A helical surface rich in leucine and isoleucine, edged with charged and polar groups, poses a problem of fit: a binder must cover the greasy side chains without crowding them or stranding a polar group away from water. The target here, an ArsR/SmtB family metalloregulator, presented such a surface to a nanobody. Every structure and effect described was computed, and none was measured.

Target sequence: MLSALGNAKRLLALCRLMDREMAVGALAEAVGLGQSALSQHLARLRDLGIVATRRDGQTIYYRLASDDARRLIGVLYDIYCR

Starting nanobody: QVQLQESGGGLVQPGGSLRLSCTASESIDRILIRGWYRQISGKERELVARIILFLDLTDYSDSVKGRFTITRDNTKNTVYLQMNSLKRGDTAVYYCNAIMLDSGRLGQIWGQGTQVTVSS

Co-folded model of the target and the binder:
Amino acid sequence: MLSALGNAKRLLALCRLMDREMAVGALAEAVGLGQSALSQHLARLRDLGIVATRRDGQTIYYRLASDDARRLIGVLYDIYCR
Amino acid sequence: QVQLQESGGGLVQPGGSLRLSCTASESIDRILIRGWYRQISGKERELVARIILFLDLTDYSDSVKGRFTITRDNTKNTVYLQMNSLKRGDTAVYYCNAIMLDSGRLGQIWGQGTQVTVSS
């Protein structure tokens, strides 16, 4: 039950990446997750090929990894993030 | 590469129950979404239930909410569809489905289908 709420916030983080790339701190703040928990989730998503990273100085930005990843998340966005 | 095998279909009376199984030939770590669809004779395939594995979220069509439950057993690479309170309108071929990313490309895999018949 409580994990379902956290999973919804993880989906919201992916939905925010539909618009633009974001640093993990900004994403965590936007969806109300702890940065450590969100970072673990994003690392898993990177391993699955859903998100990718770009470094700009000391900041790491996350983005949806490909057009196909965007299509996948776009379907979920229409169902859950509208 | 990945292949899906369904089992558990059959004939059942209205009000009865069945459990369908769908086993993947490889580890589910690469598979992002597992689901069940059905094709009622003369109609297009429609979603029944799915698990979004990387988010641990489930989704059900309105026609089955409260009656069907999708679950998984990662140790067996298997998802299940528990179908309770079956109605004649649930008669269909049930297909399991998996969605994966393979080298950045979406793939979709279907099982061969299993017949569920609800009849008195």

Numbering runs sequentially along each chain, without an antibody scheme, and residues are the nanobody's unless assigned to the target. Each mutant was compared with the baseline, the best design up to that point.

The first mutant, L32T/F54L/L101M, altered all three CDR loops. L32 had touched target L48 and I50, F54 target L14, L45, I50, L72, I73 and L76, and L101 target G49 and I50. Once these mutations were introduced, the predicted interaction weakened. The nanobody shifted, L54 reached only target L45, L48 and I50, and L106 lost its hold on target D68 and L72. Smaller side chains probably filled the hydrophobic patch less well.

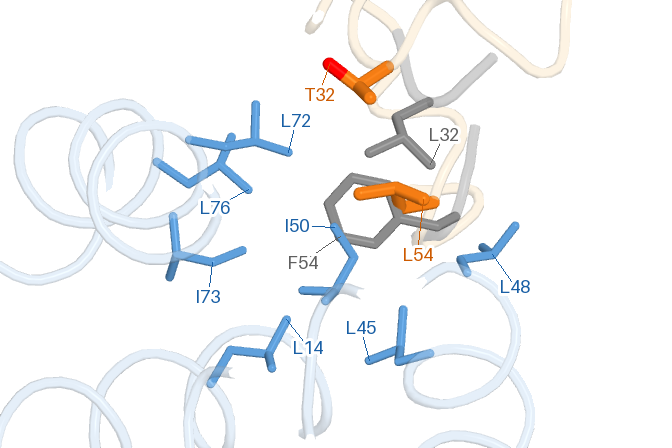
F54L and L32T near target L45, L48, I50 and L72, with old side chains gray, new ones orange and target residues blue. Dashes in these pictures mark polar contacts in a single prediction; only those that persist from model to model count as bonds in the text.

L53A/D56Q/R105K changed a leucine with no steady contact and residues that grazed target N7 and D68, respectively. The computed verdict was probably no real difference in affinity, and the baseline stood. Q56 gained target L2 and a backbone hydrogen bond to target N7, while L55 lost target R10, so gains and losses may have cancelled.

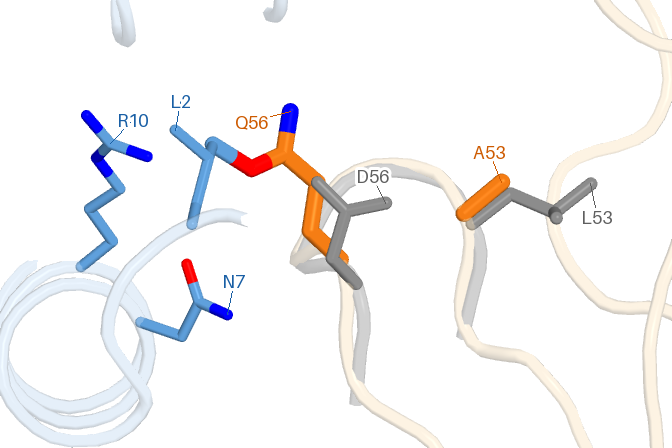
D56Q and L53A with target L2, N7 and R10.

L32M/I33A/L101P replaced both leucines beside target I50 and an isoleucine that brushed target L72. Predicted engagement faded. The nanobody moved, M32 kept target I50 but lost target L48, A33 made no steady contact, and P101 only skimmed target L48. Proline's rigid ring may have distorted CDR3.

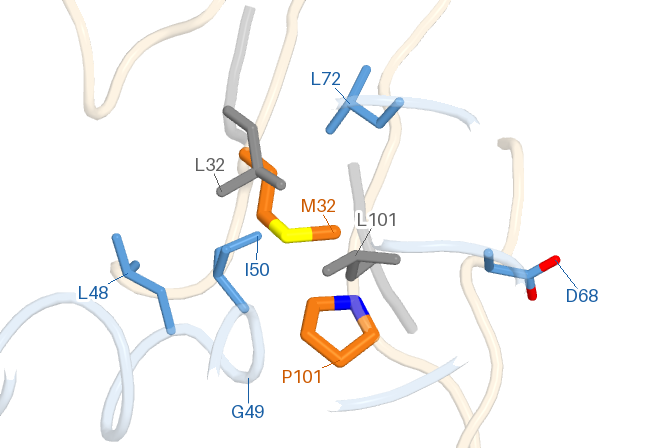
L32M and L101P near target L48, G49 and I50.

In L55M/G104T/L106Y, each original residue made a backbone hydrogen bond, to target N7, S66 and D68, respectively. L55 also touched target R10 and L11, and L106 target L72. The mutant was predicted to bind more loosely. M55 extended to target L14 and H41, and Y106 to target R71, but all those hydrogen bonds vanished. Added side-chain contact apparently could not replace them.

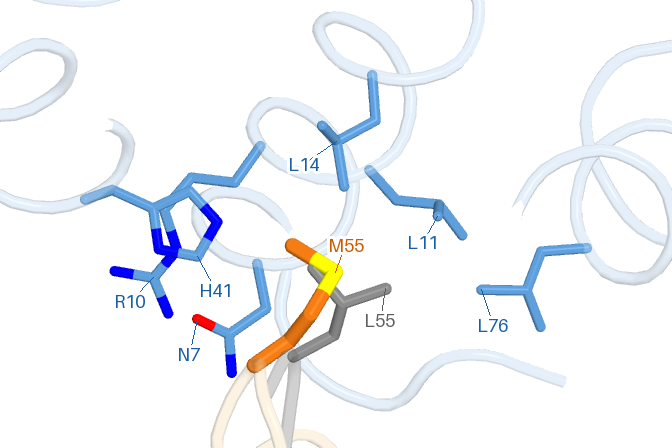
L55M among target N7, R10, L11, L14 and H41.

I33L/F54I/L55D changed the light contact with target L72, the ring in the hydrophobic patch and the leucine against target R10 and L11. Predicted affinity dropped sharply. No reliable complex emerged, but losing the ring while placing a charge beside it plausibly spoiled the nonpolar fit.

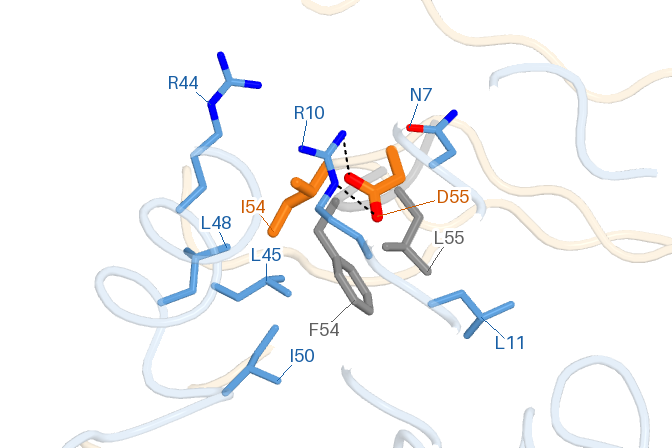
F54I and L55D near target R10, L11, L45 and I50.

F54D/L106V replaced the same ring and the leucine lying against target D68 and L72. With these in place, the modelled interaction weakened greatly. The binding arrangement was uncertain, although a carboxylate among leucines would be expected to pay heavily for shedding water.

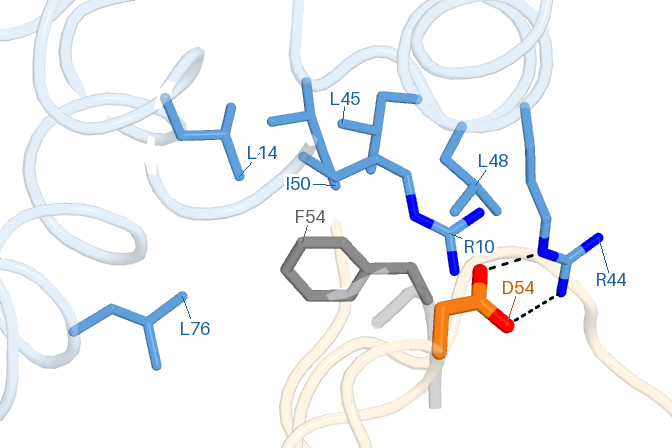
F54D near target L14, L45, I50 and L76.

L55F/L101F/L106N exchanged the leucines touching target L11, I50 and L72, respectively. The prediction was a large loss in affinity. No dependable placement was found, leaving crowding by the rings and the polarity of asparagine as possible causes.

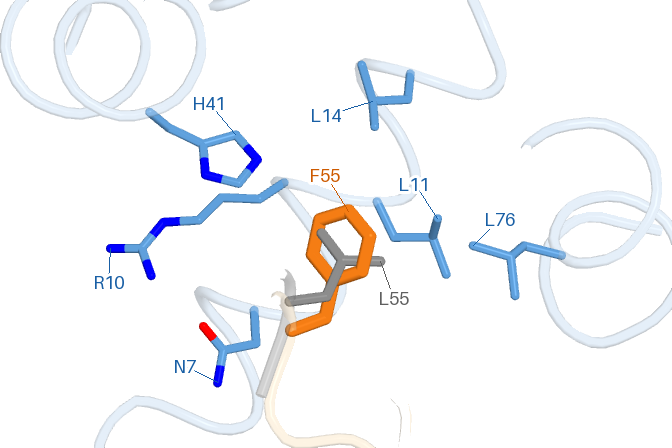
L55F near target N7, R10, L11 and L14.

L57A/L106F shortened the leucine against target N7 and enlarged the one against target D68 and L72. Modelled engagement declined. F106 preserved its predecessor's contacts and added target A69, whereas A57 left target N7 and only grazed target Y80. The truncation was the more visible defect, though neither mutation was tested alone.

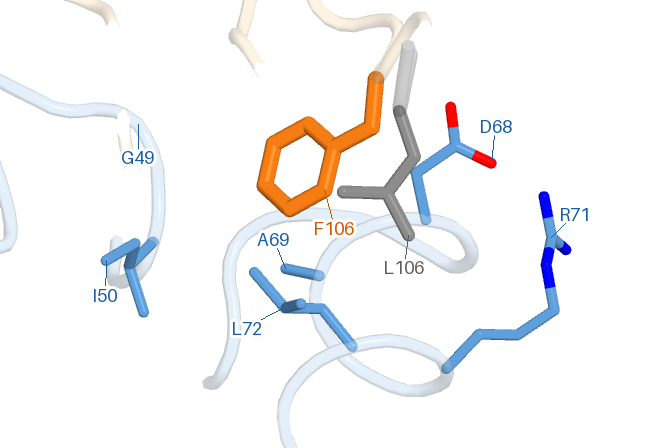
L106F beside target D68, A69 and L72.

L57Y/L106T revisited those contacts with target N7, D68 and L72. This mutant was expected to bind far more loosely. Its position on the target was unresolved; tyrosine may have been too bulky, or threonine too short and polar to cover target L72.

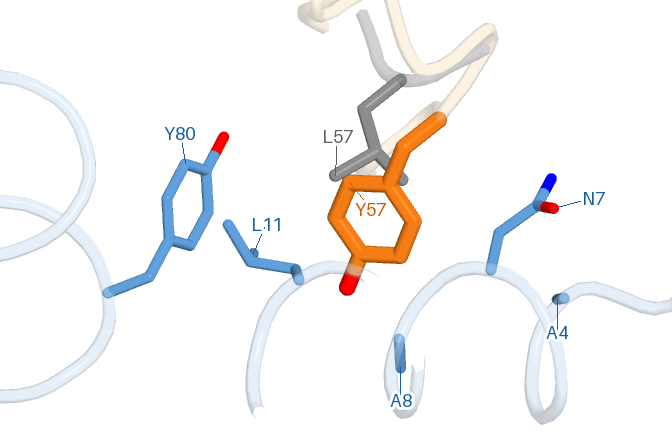
L57Y near target N7, L11 and Y80.

L55Q/G104N put amides at residues with backbone hydrogen bonds to target N7 and S66. The pair lowered predicted affinity. Without a trustworthy structure the cause remained open, but glutamine seemed a poor partner for target L11.

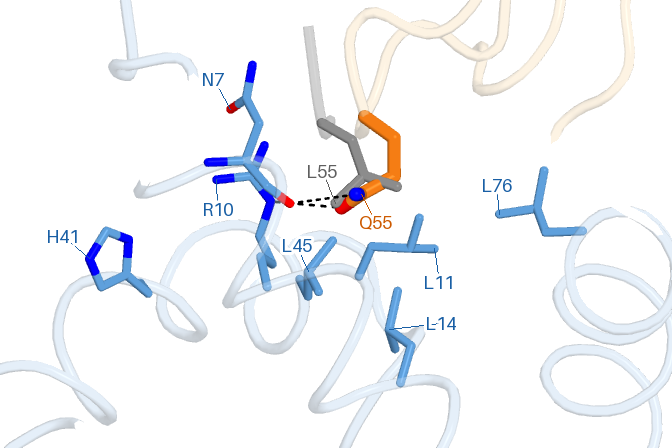
L55Q near target N7, R10 and L11.

D59F/L106V changed the aspartate against target Y80 and the leucine against target D68 and L72. The computed interaction weakened. F59 added target L76, but I52 lost target Y80, and both V106 and F54 lost target L72. Valine kept the backbone hydrogen bond to target D68 yet seemed too short to reach further.

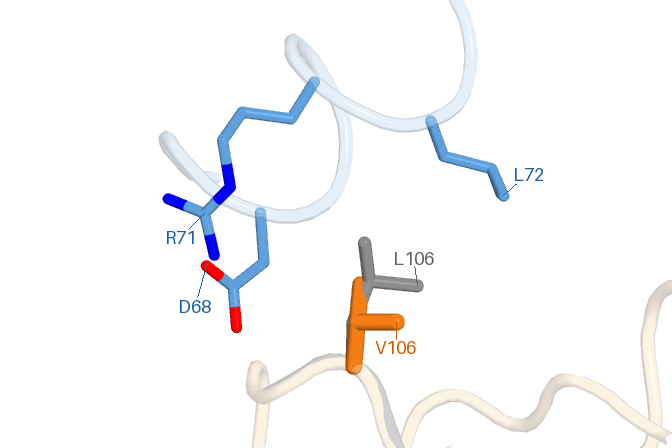
L106V with target D68, R71 and L72.

I52V/L101M trimmed the isoleucine against target L76 and Y80 and replaced the leucine against target G49 and I50. The prediction was a gain in affinity, and this mutant became the baseline. V52 kept its partners, M101 exchanged target I50 for target A69, and D59 gained target I79, although F54 lost target L14 and I73. These conservative mutations perhaps let the nanobody settle better. L101M had also appeared in the first mutant, so it was no guarantee of improvement.

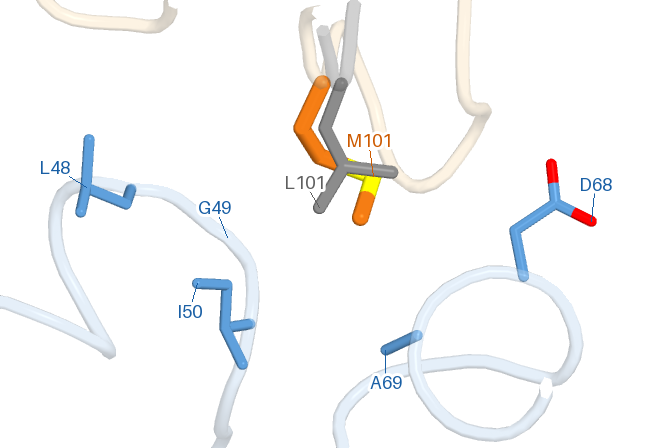
L101M near target G49, I50 and A69.

L57M/S103N/G104R altered a leucine now touching target N7 and Y80, a serine without steady contact, and the glycine bonded to target S66. Predicted engagement intensified, and all three mutations were carried forward. M57 retained both partners and N103 stayed free. R104 kept the backbone bond and touched target A65, despite approaching the like charge of target R63. Methionine's flexibility may have helped, but the contacts singled out no cause.

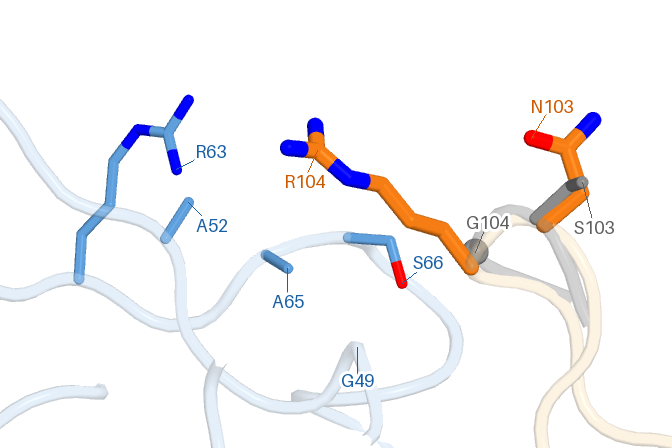
G104R and S103N near target R63, A65 and S66.

I31L/R34M changed CDR1 residues that made no steady contact with the target. The mutant was predicted to bind more tightly and became the baseline. Neither new side chain formed a lasting contact, but D29 gained a backbone hydrogen bond to target R44, and R104 moved from target A65 onto target S66. The benefit was presumably indirect, through loop shape.

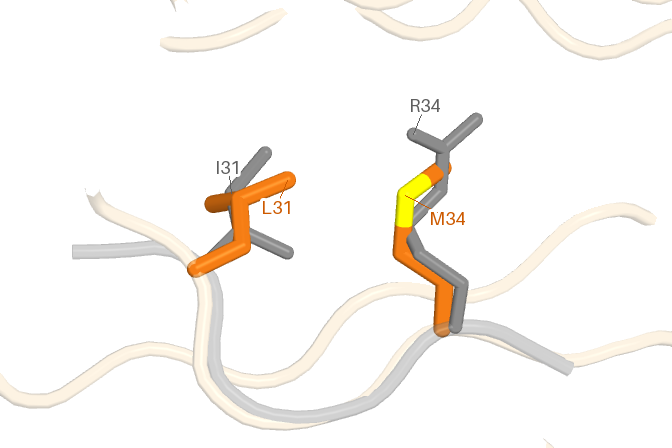
I31L and R34M, with no target residue close enough to be drawn.

M100K/R104G replaced a methionine without steady contact and the arginine against target S66. Predicted affinity was essentially unchanged, and the baseline was kept. K100 stayed free, and G104 still made the backbone hydrogen bond, suggesting that the arginine side chain contributed little.

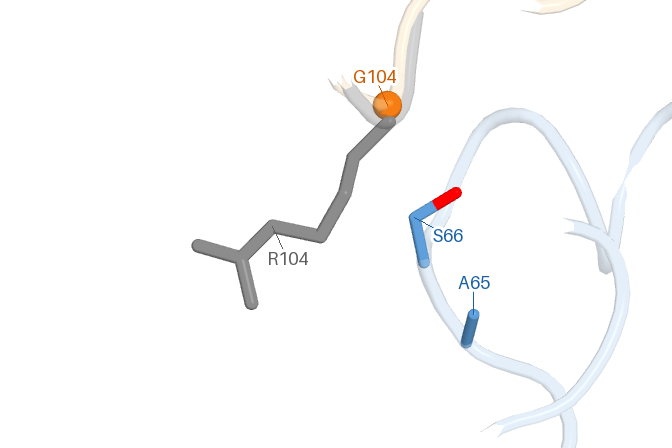
R104G beside target A65 and S66.

D29A/D56Y/D59Y removed aspartates that had, respectively, bonded to target R44, brushed target N7, and touched target I79 and Y80. The modelled interaction weakened. Y56 gained target L2 and a backbone bond to target N7, and Y59 kept its partners, but the hydrogen bonds from position 29 to target R44 and from T58 to target Y80 disappeared. Those losses probably outweighed the gains.

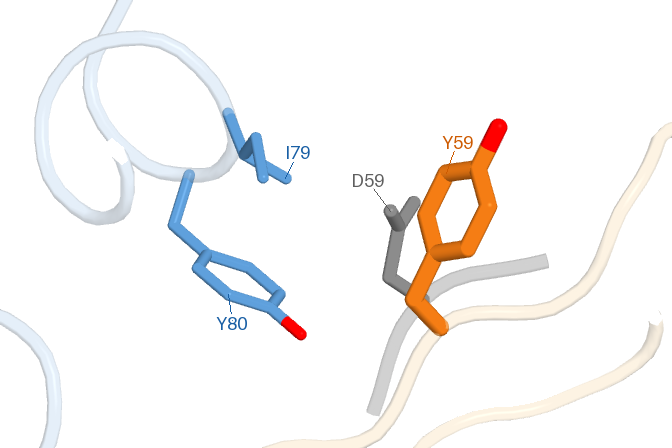
D59Y beside target I79 and Y80.

I33V/D56Y changed residues that lightly touched target L72 and L76, and target N7, respectively. The computed result was a loss in affinity. Y56 rested against target N7, while V33 lacked steady contact and R104 no longer lay snugly against target S66. These small changes did not clearly explain the result.

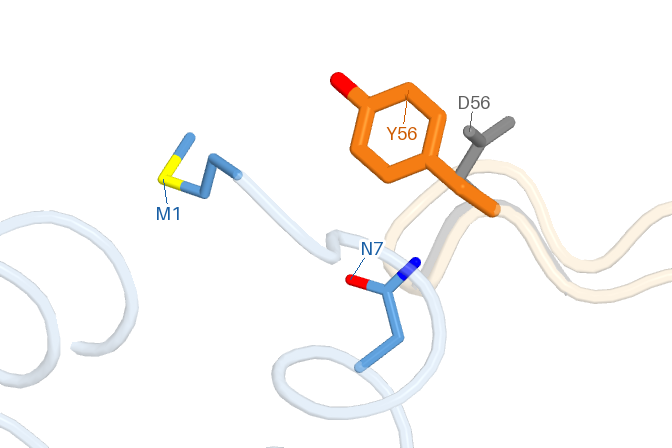
D56Y with target M1 and N7.

The best design overall was I31L/R34M/I52V/L57M/L101M/S103N/G104R, predicted to bind far better than the starting nanobody, with a confidently modelled interface.

Final nanobody: QVQLQESGGGLVQPGGSLRLSCTASESIDRLLIMGWYRQISGKERELVARIVLFLDMTDYSDSVKGRFTITRDNTKNTVYLQMNSLKRGDTAVYYCNAIMMDNRRLGQIWGQGTQVTVSS

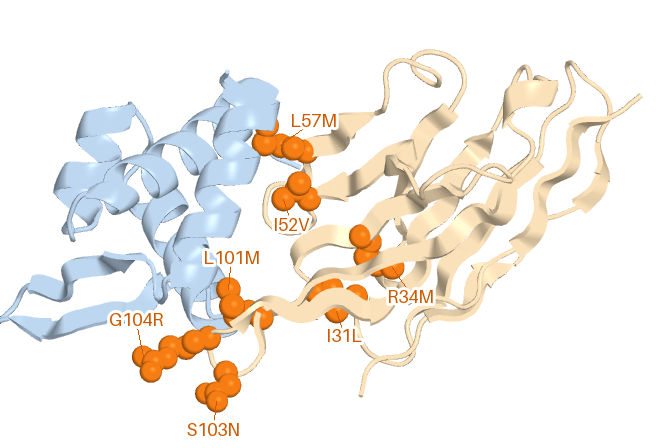
The whole final complex, with the target pale blue, the nanobody pale orange and side chains that differ from the start as orange spheres.

For this target, the predictions favored a hydrophobic center: phenylalanine at 54 against target L45, I50, L72 and L76, with leucines at 32, 55 and 106 covering target L48, L11 and L72, respectively. Around it they favored aliphatic side chains, namely valine at 52 and methionine at 57 near target Y80, and methionine at 101 near target G49 and A69. Backbone hydrogen bonds tied positions 29, 55, 58, 104 and 106 to target R44, N7, Y80, S66 and D68, with glycine or arginine serving at 104.

Because mutations always came in groups, individual blame remained an inference. The predictions nevertheless argued against shrinking 33 or 54, placing polar or charged groups at 54, 55 or 106, installing aromatic rings at 55, 56, 57, 59, 101 or 106, and trading backbone hydrogen bonds for extra side-chain contact.